Student: The target is an SLH domain-containing protein from Gammaproteobacteria.

Target sequence: MKNKYAKAAVNAVLHFQNNSVNIVQSWQYAVREQFPNQIESQKKGCPKSAFLGLCEDGFVKGVPVGNYTRGTLNKSYAVKAVSILKANRNSSINSKQLWELVMDGESKTPNLQMDVVLALAESDLLNI

Starting nanobody, numbered sequentially like the target: EVQLVESGGGLVQAGGSLRLSCVASGIDLGKSISAWYRQPPGNERDWVATIGRKTSVSADSVKGRFTVSRDNAKNTLYLQMNSLEPEDTATYYCWDSAGDIWGQGTLVTVSS

Tutor: All the structures and binding effects we discuss are computed predictions, and none has been measured.

Student: The first step is V57Y, in the binder's CDR2. What happens?

Tutor: Computed binding goes down sharply. V57 rests against Q97 and L101 on a target helix, but with tyrosine the binder has no reliable placement. The ring may be too large for that space. The starting design remains the incumbent, our best so far.

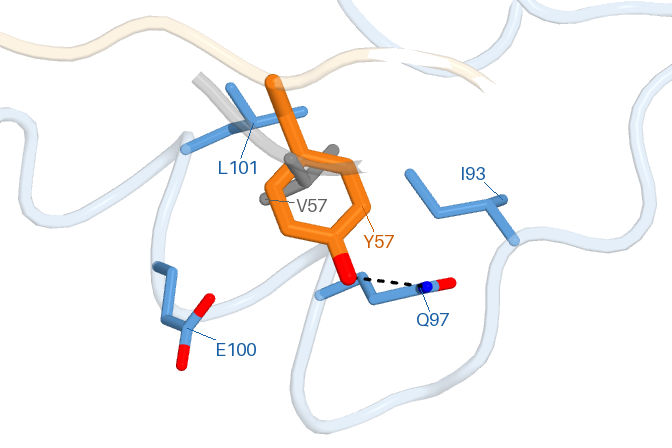
V57Y beside target I93, Q97, E100 and L101, with the old side chain gray, the new one orange and target residues blue. In every panel, a dashed line is a polar contact in that particular model; some don't hold up in repeat predictions, and the text doesn't count them.

Student: What about I33L in CDR1, together with S56A in CDR2?

Tutor: The predicted effect is positive, and this becomes the incumbent. L33 leans on target I84 as isoleucine did, while A56 grazes target E100, where serine had no stable contact. Binder K63 also comes near the like-charged target K96, hardly an obvious benefit. These small shifts don't explain the gain, and neither swap can be credited alone.

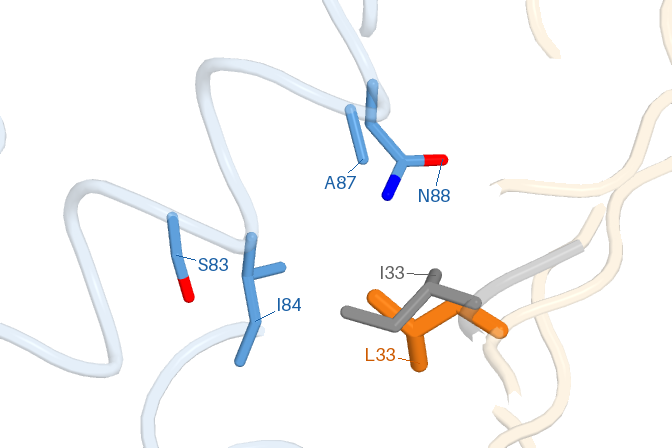
I33L with target S83, I84, A87 and N88.

Student: How does R53I fare in CDR2?

Tutor: Computed binding stays about level. R53 only brushes target D104, whereas I53 hydrogen-bonds to it through the backbone. Elsewhere there is a trade: gains include a hydrogen bond from binder D60 to target Q97, but binder T50 loses its bond to target N88, and binder W47 loses touch with target S91 and S92. The incumbent stays.

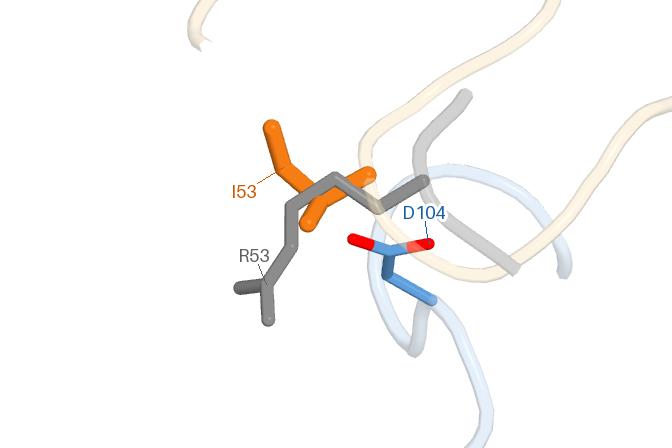
R53I near target D104.

Student: And T55A in CDR2 with A98E in CDR3?

Tutor: This pair is expected to enhance affinity, so both swaps carry forward. T55 lay against target E100 and hydrogen-bonded to the backbone of target G105. A55 instead nestles against target D104 and bonds to it through its own backbone, and binder D60 gains a hydrogen bond to target Q97. Position 98 has no lasting contact either way. A smaller residue at 55 may let the loop sit closer, though that swap isn't tested alone.

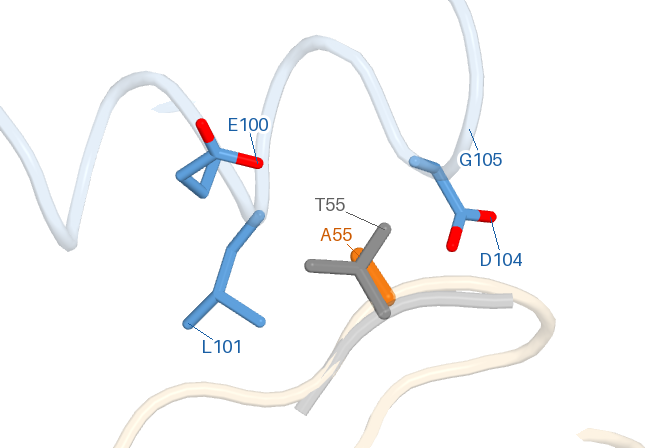
T55A among target E100, L101, D104 and G105.

Student: Suppose CDR2 takes both G52M and A55N?

Tutor: The modelled interaction gets much weaker, and the pair is dropped. M52 reaches target I84 and L101, where glycine only skimmed L101 and D104. N55 keeps the D104 contacts and adds a hydrogen bond to the backbone of target E100. However, binder T50 comes away from L101. Enlarging both residues may crowd the loop despite the added contacts.

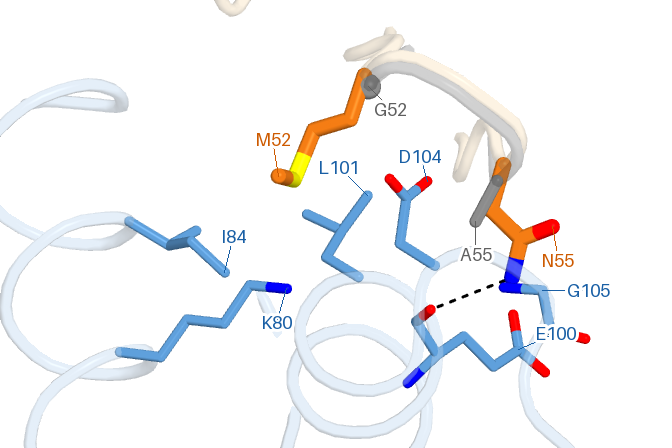
G52M and A55N with target K80, I84, E100, L101, D104 and G105.

Student: What comes of G52I with S97M in CDR3?

Tutor: Computed binding goes down, so the incumbent holds. I52 presses on target L101 and D104, and M97 on target A87, all previously just light touches. Binder R53, though, now lies near target K80, another positive charge. That repulsion could contribute, as could an awkward fit of either new side chain.

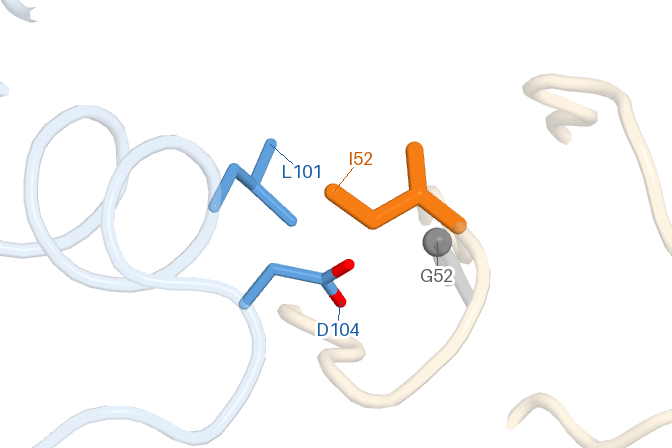
G52I against target L101 and D104.

Student: What does A55H do by itself?

Tutor: It is expected to reduce affinity greatly, and isn't kept. Histidine retains alanine's backbone hydrogen bond and contact with target D104, and also reaches target E100. No lost contact explains the drop. My inference is that this position suits a small side chain, which would also fit the asparagine result.

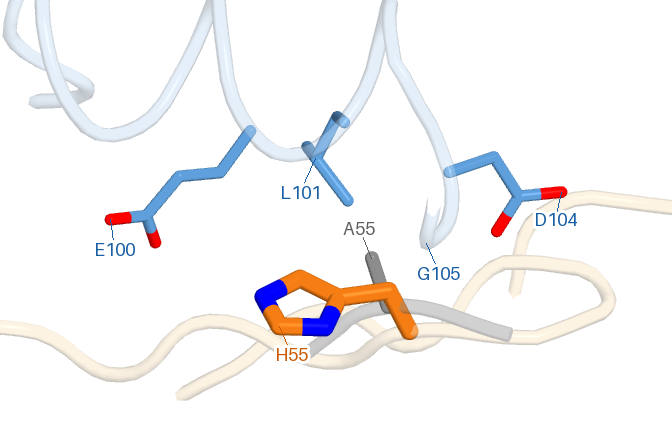
A55H beside target E100, L101, D104 and G105.

Student: How about T50K and G52V, both in CDR2?

Tutor: The predicted effect is strongly negative, and we keep the incumbent. T50 hydrogen-bonds to target N88 and fits against N88 and L101, while G52 sits lightly by target L101 and D104. The variant finds no dependable pose, so its contacts are unknown. A long, charged lysine may not fit threonine's niche, but valine could share the blame.

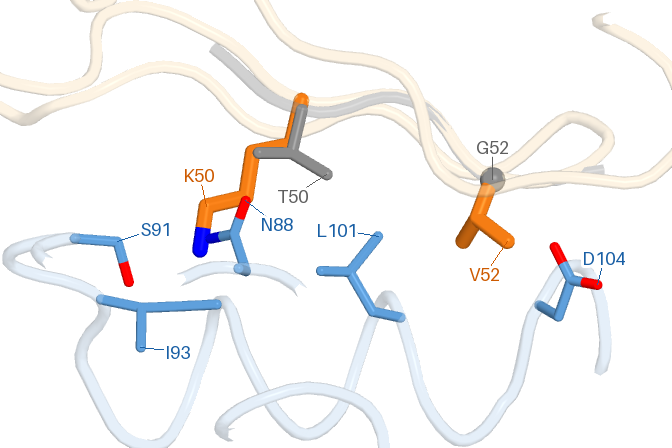
T50K and G52V laid onto the earlier design's pose, with target N88, S91, I93, L101 and D104.

Student: And the smaller change T50S?

Tutor: The modelled interaction gets weaker, so threonine stays. Serine preserves the hydrogen bond to target N88 but no longer fits snugly against N88 and L101. Since serine is threonine minus a methyl group, this suggests that the methyl fills useful space.

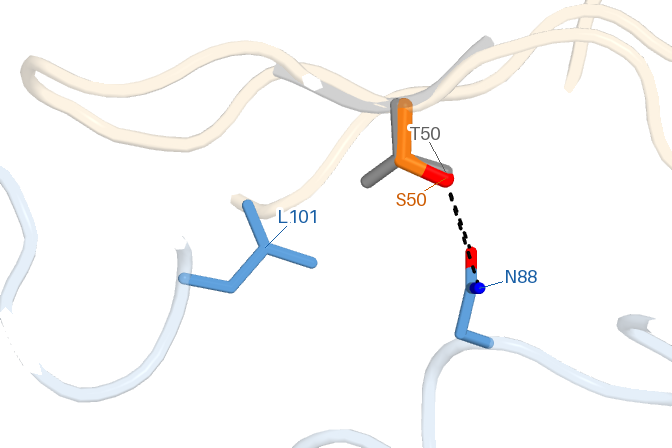
T50S with target N88 and L101.

Student: What follows from K54T and S58P in CDR2?

Tutor: Together they are expected to reduce affinity, and neither is adopted. T54 keeps lysine's contact and backbone bond with target D104 and adds further hydrogen bonding there. P58 keeps serine's backbone bond to target Q97. The contacts don't account for the loss, though removing a positive charge near an aspartate or stiffening the backbone might.

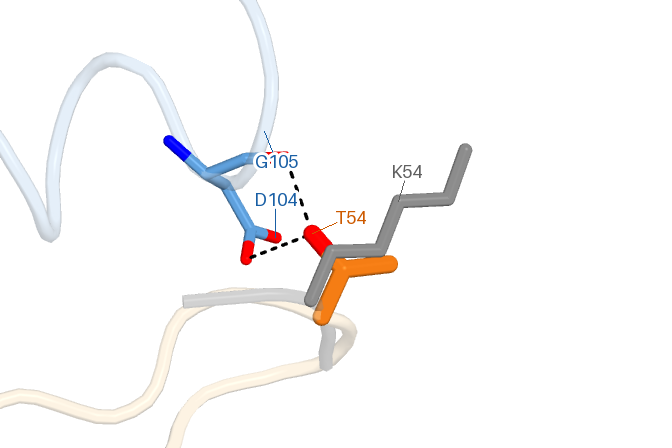
K54T near target D104 and G105.

Student: What if R53 becomes serine, R53S?

Tutor: Computed binding goes down, leaving the incumbent in place. In this design R53 has a backbone hydrogen bond to target D104, which S53 only grazes. Isoleucine was tolerated earlier, so positive charge seems dispensable. A larger side chain may help hold the backbone in position.

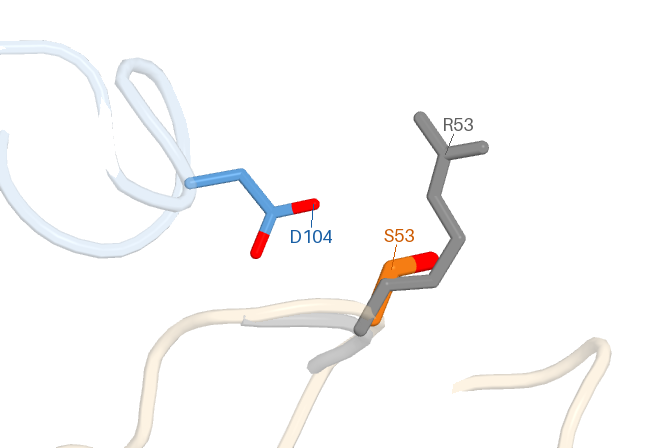
R53S next to target D104.

Student: How does A55P turn out?

Tutor: The predicted effect is very negative, with no trustworthy binding pose, so alanine stays. A55 touches target D104 and hydrogen-bonds to it through the backbone. Proline lacks a backbone NH and restricts the loop's shape, either of which could disrupt that arrangement.

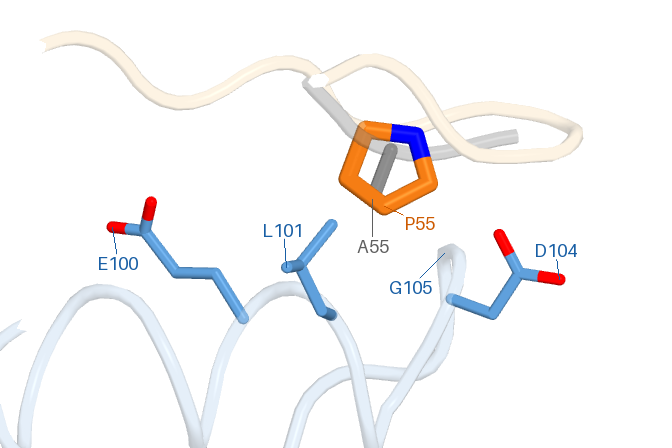
A55P with target E100, L101, D104 and G105.

Student: What about T50A paired with D100S in CDR3?

Tutor: The modelled interaction gets far weaker, and both are discarded. A50 loses the hydrogen bond to target N88 and scarcely reaches N88 or L101. S100 gives up the salt bridge from binder D100 to target R89. Binder Y37 picks up a contact with N88, apparently too little to compensate. Either loss could matter.

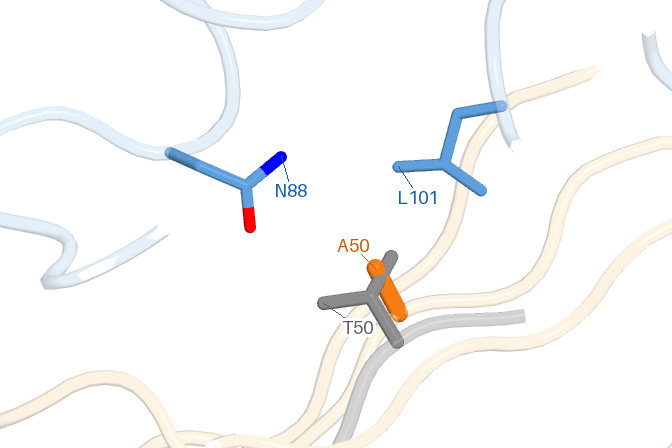
T50A beside target N88 and L101.

Student: And S58I with D100I?

Tutor: Computed binding goes down, so the incumbent is unchanged. I58 maintains the backbone bond to target Q97, but binder D60 loses its hydrogen bond to that residue. Uncharged I100 cannot form the salt bridge to target R89. Both variants lacking that bridge do worse, which suggests it helps, although each carries another swap.

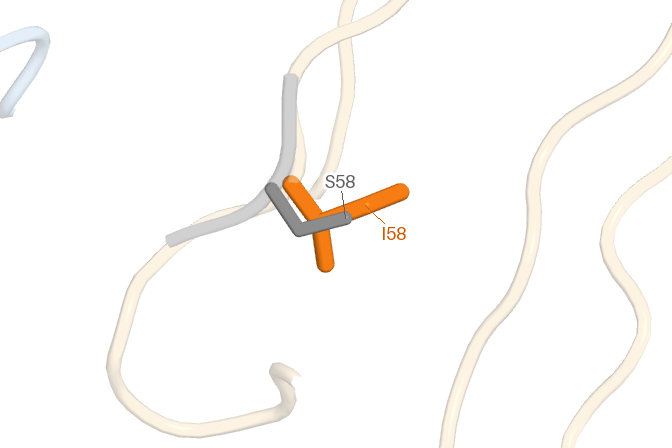
S58I, with no target residue close enough to be drawn.

Student: What does G52L do alone?

Tutor: It is expected to enhance affinity, giving a new incumbent. Leucine settles onto target L101 and D104, which glycine hardly reached. Binder L33 also gains contact with target A87 and N88, and binder K54 with target G105. Leucine probably fills a gap beside the hydrophobic L101. Methionine, isoleucine and valine here all came with other swaps, so their poorer results could reflect either their shapes or their partners.

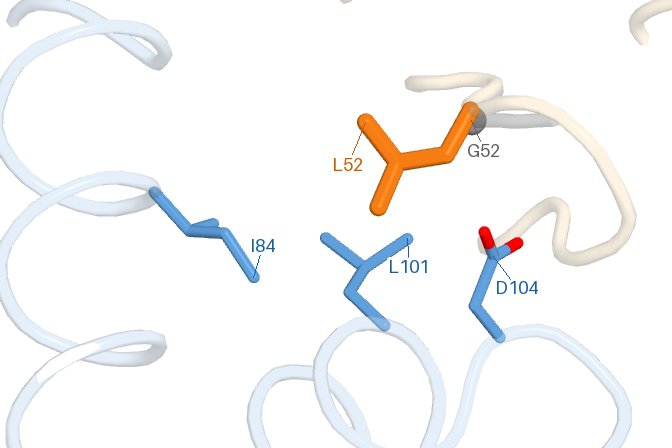
G52L with target I84, L101 and D104.

Student: What happens with L33I and V57E?

Tutor: Computed binding goes down steeply, and the pair is set aside. In the incumbent, L33 lies against target A87 and N88, and V57 against target Q97, E100 and L101. The variant has no reliable pose. The starting design accommodated I33, so I suspect E57, which would put a negative charge beside target E100 and the hydrophobic L101.

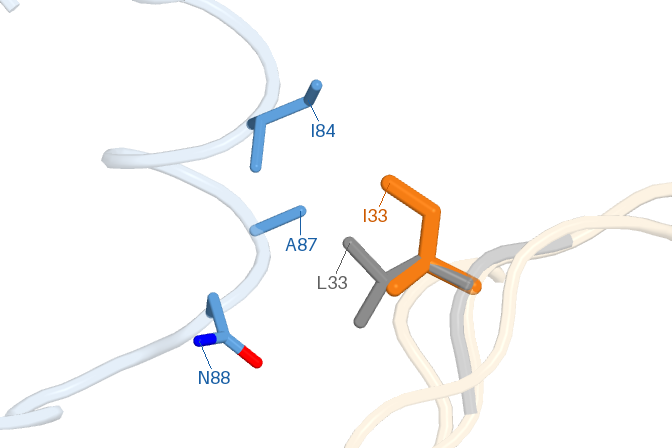
L33I laid onto the earlier design's pose, with target I84, A87 and N88.

Student: How do L52I and the CDR3 swap W95D fare?

Tutor: They are expected to reduce affinity severely, so the incumbent stands. L52 covers target L101 and D104, while W95 hydrogen-bonds to the backbone of target A87 and lies against target R89. After the swaps, no convincing pose emerges. Aspartate cannot replace tryptophan's broad ring, and isoleucine branches closer to the backbone than leucine. Either might spoil the fit.

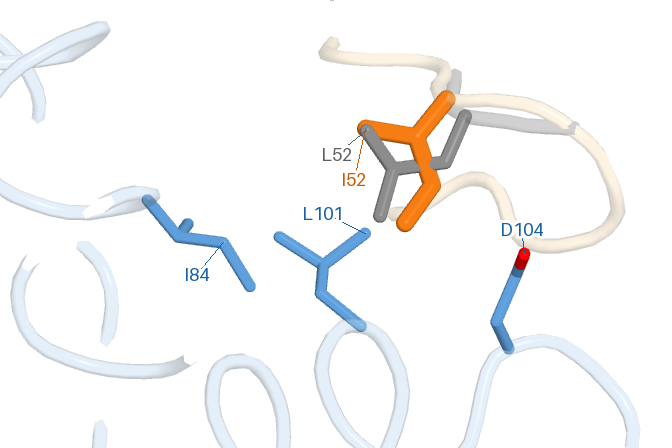
L52I near target I84, L101 and D104.

Student: And S97G in CDR3?

Tutor: The predicted effect is negative, and serine is retained. Binder S97 rests on target A87, whereas glycine makes no steady contact. Removing the side chain probably leaves a gap and may loosen the loop.

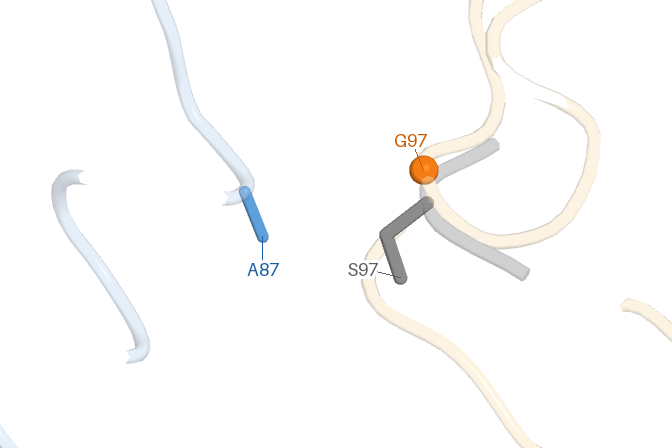
S97G beside target A87.

Student: Which design comes out best overall?

Tutor: The one carrying I33L, G52L, T55A, S56A and A98E. Its computed binding is far stronger than the start's, and its interface is predicted with confidence.

Final sequence: EVQLVESGGGLVQAGGSLRLSCVASGIDLGKSLSAWYRQPPGNERDWVATILRKAAVSADSVKGRFTVSRDNAKNTLYLQMNSLEPEDTATYYCWDSEGDIWGQGTLVTVSS

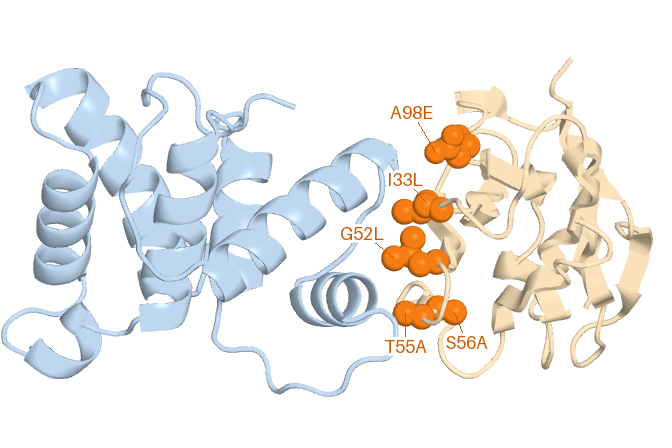
The whole final complex, with the target pale blue, the binder pale orange and side chains that differ from the start as orange spheres.

Student: So what does this target want from a binder?

Tutor: The predictions favor a closely fitted CDR2 around target L101 and D104. That means threonine at 50, offering a hydroxyl to target N88 and a methyl for packing, leucine at 52, a small alanine at 55 and a compact, hydrophobic valine at 57. The backbones of binder 54 and 55 bond to target D104, and that of 58 to target Q97.

Along target A87 to R89, the favored design has leucine at 33, tryptophan at 95, serine at 97 and aspartate at 100 for the salt bridge. Framework Y37, W47 and D60 also meet the target, though no swap tests them.

The predictions argue against bulk or proline at 55, tyrosine at 57 and trimming the side chains at 50, 53 or 97. Less certainly, since these changes come in pairs, they discourage charge at 50 or 57 and removing W95 or D100. Extra contacts alone do not reliably raise computed binding, so each side chain should be chosen to fit the space available.